Q: The target is a YdhG-like domain-containing protein from Bacteroidota: MAELKTKPENVDIKAFIDALPDEQRDDCNYLLKTMQKITGEKPEFWTGGMIGFGRYTYQGKTCSGEWFPLGFSPRKNYLSIYLLGYIDESDPLLTNLGKFKAGKGCLNIKRLSDIDKPVLEQIIKNNNKK

The starting binder is a nanobody: QVQLQESGGGLVQPGGSLRLSCTASESLNNILVMGWYRQISGKERELVARILLFTDITDYSDSVKGRFTITRDNTKNTVYLQMNSLKRGDTAVYYCNALRARRGNNEDIWGQGTQVTVSS

Folding the sequences together gives this model.
Amino acid sequence: MAELKTKPENVDIKAFIDALPDEQRDDCNYLLKTMQKITGEKPEFWTGGMIGFGRYTYQGKTCSGEWFPLGFSPRKNYLSIYLLGYIDESDPLLTNLGKFKAGKGCLNIKRLSDIDKPVLEQIIKNNNKK
Amino acid sequence: QVQLQESGGGLVQPGGSLRLSCTASESLNNILVMGWYRQISGKERELVARILLFTDITDYSDSVKGRFTITRDNTKNTVYLQMNSLKRGDTAVYYCNALRARRGNNEDIWGQGTQVTVSS
């Protein structure tokens, strides 16, 4: 079995966020504090520039490993927010969230100013109950 | 200890091109950001371009946007700065910089510098 591509890394999360361009840095600091507050989990840096909150193990058909039920990552032109399960765009919370694109298990937003932060926080709270 | 080896500097005419290389002595896997700063004679070091190696997010100073491009090659542990449309104001010593940011142990590493001279 090949070693997993994505795993926790020993990277200084504060240094990572501080190195981001200004607009993304503020958004990422908000997500870091908010997700830690809601989940009570210590943030961990994962391969590929993802910051996760919590861990679970999974057993797939060809591999096993660890993942996180909640997290985020800054990308070149957007932020990804990772959630459990598929994204149901018919959910009233998502219809009221603002401007985003749904991916597999994630919400992609350009900036937090494009979305309603209280709605996002409720989405995170509901994800944490799963 | 990570060491950085720069190359590719030299003398070029205005409008010309150069490609700078910076090779790390170890894998790029644990390096958070690599990039280039320059010191124009009589001034402080200033950012030219940098790349966040976990995400490929890039950042350029306004004076070089559209003319310079930073890229990387993980198989050679090397970051490149392609410098096009060079101007006399680009004359400087160019320094490679790397930040290794492990929890509890941050290292800010500099190369020795390479001279770029833009002159007719």

How does it sit?

A: CDR1 and CDR2 cover a largely hydrophobic patch around the target's helical A15, F16 and A19, with CDR2 extending to strand residues F45, P74 and R75. CDR3 forms a backbone hydrogen bond with target loop residue D12. Structures and binding outcomes here are all predictions, with no measurements behind them. Numbering is sequential along each chain, and the reference is the best design so far.

Q: The first step is R50->A and F54->H in CDR2. R50 hydrogen-bonds to target A19's backbone, while F54 packs against target V11 and F45. Is this a worse binder?

A: Yes, it is predicted to bind far worse, with no reliable pose. Alanine cannot make that side-chain hydrogen bond and histidine is more polar than phenylalanine, so either could be responsible.

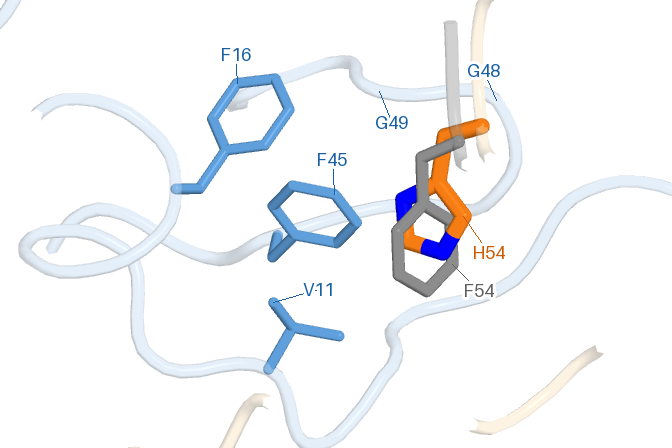
F54->H overlaid on the reference pose near target V11 and F45, with old side chain gray, new orange and target residues blue. In every panel, a dashed line is a polar contact in that particular model; the discussion ignores those that don't recur across predictions.

Q: CDR3's R102 only grazes target N10 and D12. What happens to binding with R102->T?

A: It likely stays put. Threonine rests against N10, but this peripheral position seems to matter little. The reference keeps arginine.

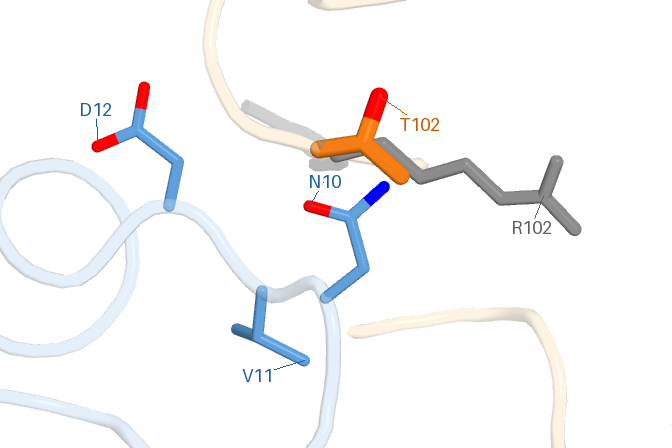
R102->T beside target N10, V11 and D12.

Q: In CDR3, R103 lies near the target's similarly positive K42, and N106 brushes target D12. Do R103->K and N106->R improve or spoil binding?

A: They are predicted to improve it, and become part of the reference. K103 hydrogen-bonds to target N10's backbone, while R106 forms a salt bridge with D12 and touches target A15. New polar contacts and less repulsion may both help.

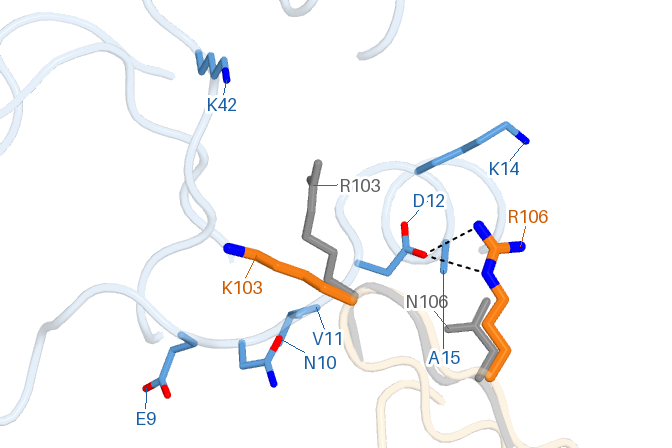
R103->K and N106->R near target N10, D12, A15 and K42.

Q: Classify L32->F, L52->F, F54->P and T55->S together. CDR1's L32 touches target A15 and F16; in CDR2, L52 meets target A19 and L20, F54 meets V11 and F45, and T55 meets F16.

A: Strongly affinity-reducing, by prediction, with no dependable placement. The added rings may crowd the helix, or proline may distort CDR2.

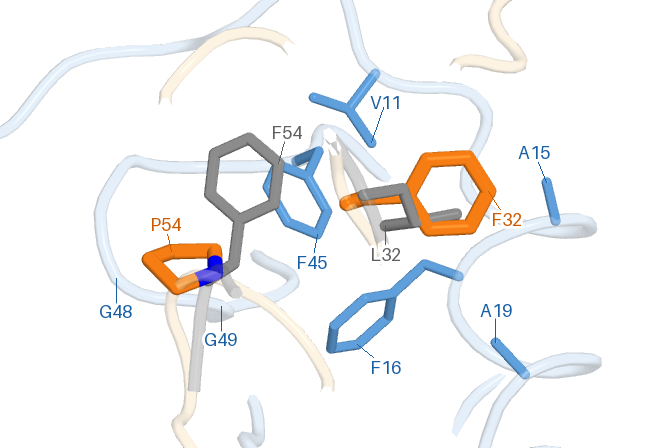
L32->F and F54->P overlaid on the reference pose near target A15, F16 and F45.

Q: Claim: L32->Y alone, where leucine lies against target A15 and F16, makes a better binder. Agree or disagree?

A: Disagree; it is predicted to bind much worse and finds no convincing pose. The spot against the helix probably lacks room for an aromatic ring.

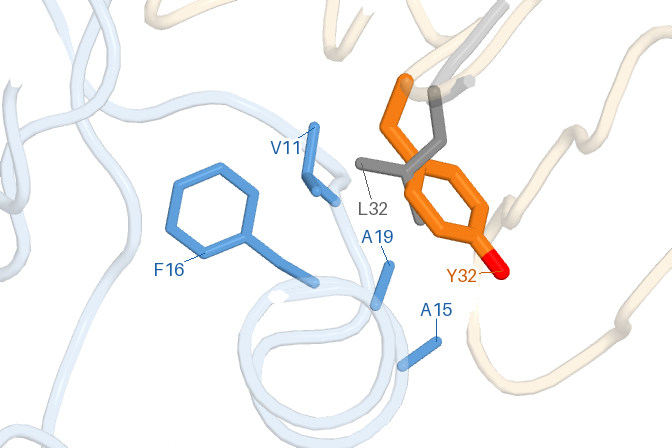
L32->Y beside target A15 and F16.

Q: CDR2's T55 rests on target F16. Should T55->F bind worse than the reference?

A: Yes, it is expected to bind far worse. The ring lies against target G48, G49 and R75 instead. Binder L52 trades target A19 for F16, and binder F54 trades V11 for G48, suggesting that the bulk displaces the loop.

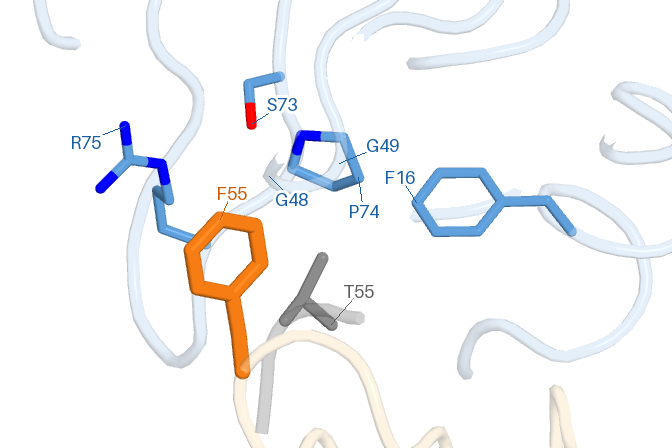
T55->F among target F16, G48, G49 and R75.

Q: Take R50->V, L52->N, I57->V and R102->H. R50 and L52 contact target A19, CDR2's I57 lies against target P21, P74 and R75, and R102 now touches target N10. Is this a worse binder?

A: Yes, far worse in the prediction, and its position is uncertain. Losing arginine's hydrogen bond and thinning the hydrophobic packing are plausible causes.

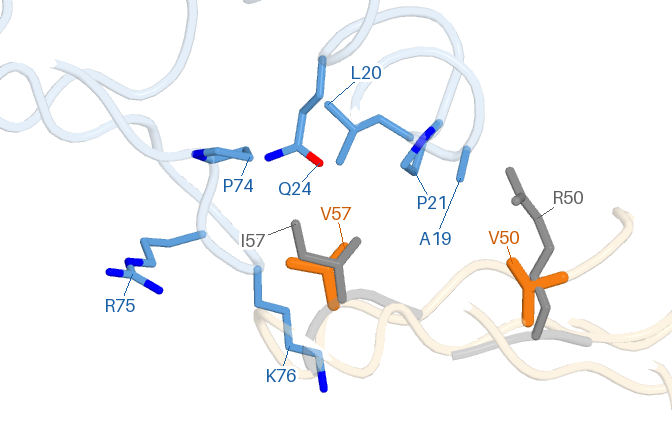
I57->V and R50->V overlaid on the reference pose near target A19, P21 and P74.

Q: What happens with R50->Y, T55->Y, T58->V and D59->Y in CDR2? R50 holds target A19 and T55 touches target F16; the others make no lasting contact.

A: Binding likely drops sharply, and no trustworthy pose emerges. A ring at 55 may again be too large, though the other substitutions could contribute.

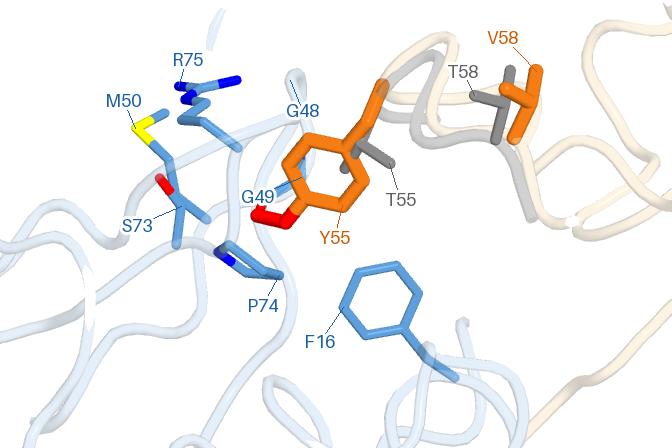
T55->Y and T58->V with target F16, G49 and R75.

Q: Do L52->P, F54->L, I57->Q and R106->Q improve or spoil binding? On the target, L52 covers A19 and L20, F54 covers V11 and F45, I57 covers P21 and P74, and R106 pairs with D12.

A: They are predicted to spoil it badly, leaving the pose unresolved. Proline may bend CDR2 and glutamine may weaken its packing, but the effects cannot be separated.

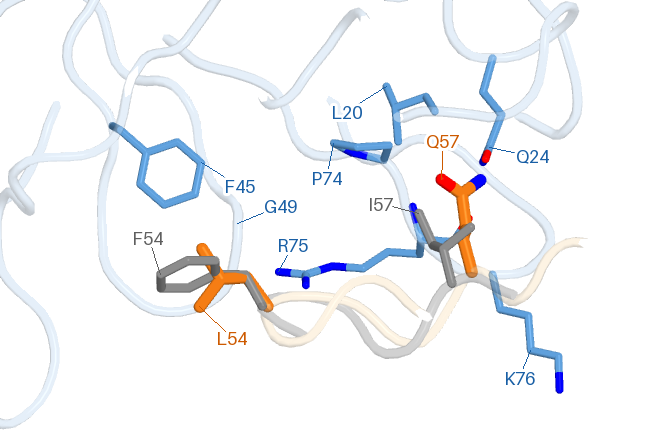
I57->Q and F54->L overlaid on the reference pose near target F45, P74 and R75.

Q: CDR2's D59 has no consistent target contact. How is D59->L classified?

A: As affinity-enhancing, by prediction, so it becomes the reference. Leucine reaches target P21, whose nonpolar ring plausibly suits it, and binder L52 gains target F16. Binder R50 no longer sits close to the target's positive R25. Binder R106 loses its D12 salt bridge and A15 contact, so these appear dispensable.

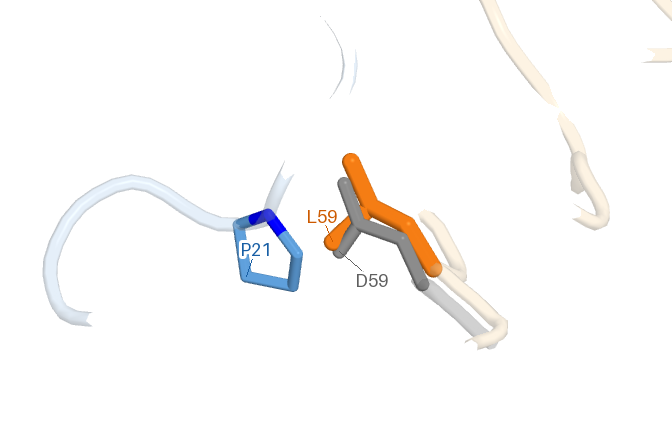
D59->L beside target P21.

Q: Claim: F54->E, T55->V, L59->D and R100->K make a better binder. F54 touches target V11 and F45, T55 touches target F16, L59 touches target P21, and CDR3's R100 has no steady partner. Agree or disagree?

A: Agree, it is predicted to bind better, and the whole set enters the reference. E54 packs against F45 and hydrogen-bonds to target G48's backbone, despite the target's negative E9 nearby. V55 touches F16 and target G49. D59 retains P21, so that contact does not require leucine, and K100 stays uninvolved. Binder R50 is near target R25 again. The new hydrogen bond and valine's compact, nonpolar shape may explain the gain, though neither is isolated.

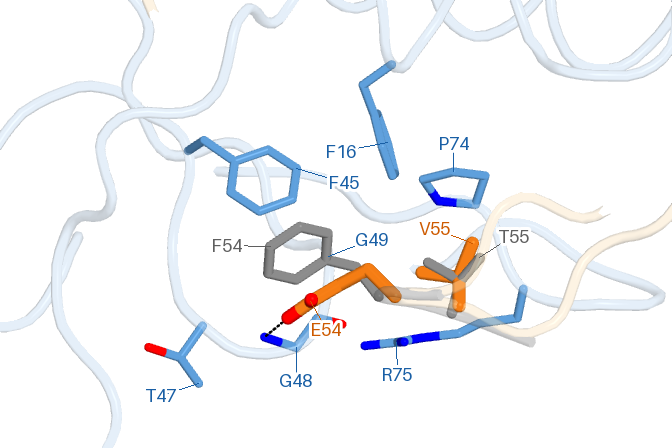
F54->E and T55->V near target F16, F45, G48 and G49.

Q: Should R50->F, E54->L, I57->Q and R102->E bind worse than the reference? R50 now bonds to the backbone of target D18 and A19, E54 bonds to target G48, I57 spans target L20, P21, P74 and R75, and R102 skims the target's N10 loop.

A: Yes, far worse is expected, with no reliable pose. Phenylalanine and leucine cannot supply those side-chain hydrogen bonds, which may be part of the cause.

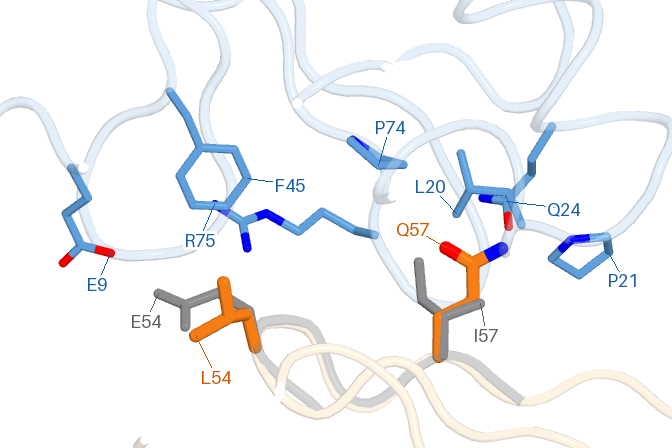
E54->L and I57->Q overlaid on the reference pose near target P21, F45 and P74.

Q: Consider L32->F and V33->D in CDR1, with D56->E and D59->S in CDR2. Their current target partners are A15 and F16 for L32, A19 for V33, K76 in a salt bridge for D56, and P21 for D59. Is this a worse binder?

A: Yes, it is predicted to be much worse and cannot be placed with confidence. A ring at 32 and a charge against nonpolar A19 are both suspects.

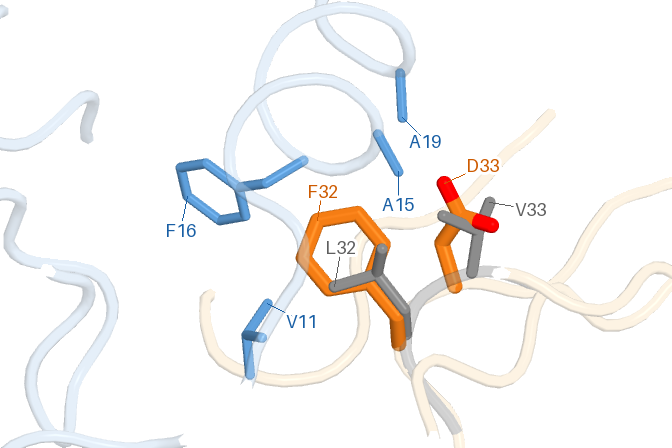
L32->F and V33->D overlaid on the reference pose near target A15, F16 and A19.

Q: What happens with R50->I and I57->E? R50 bonds to target D18 and A19, and I57 nestles by target L20, P21 and P74.

A: Binding likely falls steeply, without a settled pose. The pair puts a nonpolar group at a hydrogen-bonding site and a charge among nonpolar residues; either could hurt.

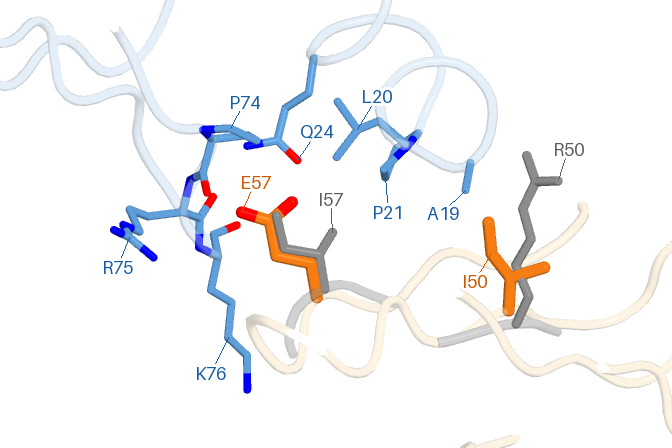
I57->E and R50->I overlaid on the reference pose near target A19, L20, P21 and P74.

Q: Do L32->F, R50->Y, L52->F and T58->I improve or spoil binding? L32, R50 and L52 line the target's A15 to L20 stretch, while T58 grazes target P21.

A: They are predicted to spoil it severely, with no credible placement. Several rings along the same helix probably overcrowd it.

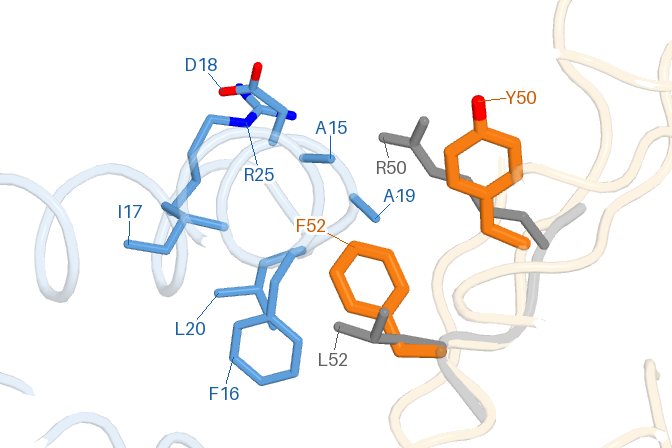
R50->Y and L52->F overlaid on the reference pose near target F16, D18, A19 and L20.

Q: Classify L32->Y with E54->R. L32 packs against target A15 and F16, and E54 bonds to target G48 near E9.

A: Strongly affinity-reducing in the prediction, and the pose is uncertain. Arginine might complement E9, but tyrosine at 32 is already very damaging alone, so arginine's own effect is unknown.

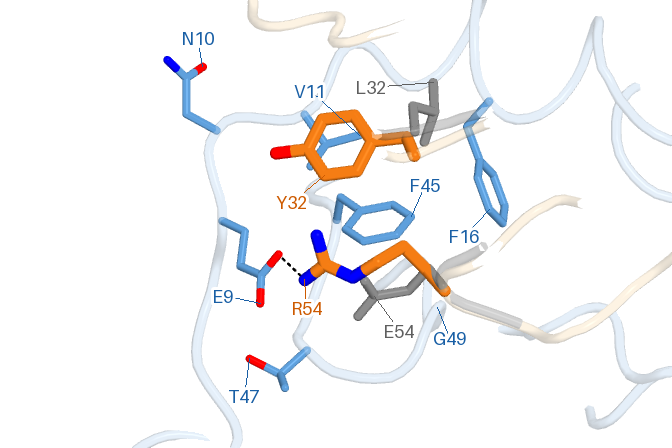
E54->R and L32->Y near target E9, F16 and F45.

Q: Which design is best overall?

A: The reference from step 11, carrying F54->E, T55->V, R100->K, R103->K and N106->R. It is predicted to bind far better than the start, with a confidently modelled interface.

Its sequence is: QVQLQESGGGLVQPGGSLRLSCTASESLNNILVMGWYRQISGKERELVARILLEVDITDYSDSVKGRFTITRDNTKNTVYLQMNSLKRGDTAVYYCNALKARKGNREDIWGQGTQVTVSS

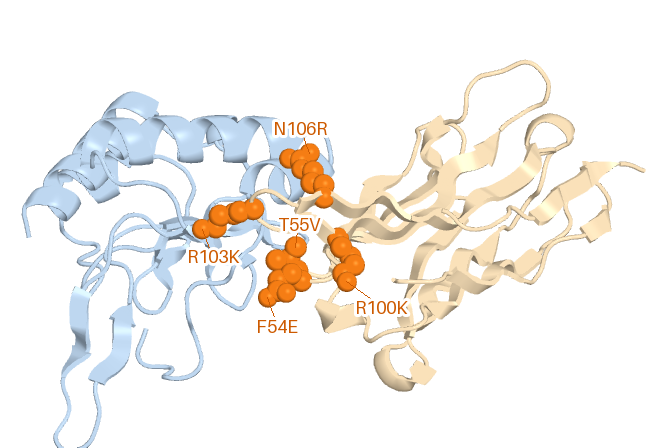
The final complex, with target pale blue, binder pale orange and side chains that differ from the start as orange spheres.

Q: What does this target want from a binder?

A: The predictions favor aliphatic side chains on its hydrophobic patch: binder L32, V33, L52 and V55 around target A15, F16 and A19, and binder I57 by target P21 and P74. Polar contacts surround them, with binder R50, E54, A101 and K103 bonding to the target backbone at D18 and A19, G48, D12 and N10 respectively, and binder D56 pairing with target K76. Position 59 reaches target P21 with leucine or aspartate, and 102 tolerates threonine.

The clearest things to avoid are aromatic rings at 32 and 55, where single substitutions sharply lower predicted binding. Every variant replacing R50, L52 or I57 also fares much worse, though always alongside other changes, so keeping them is prudent without showing that each is essential.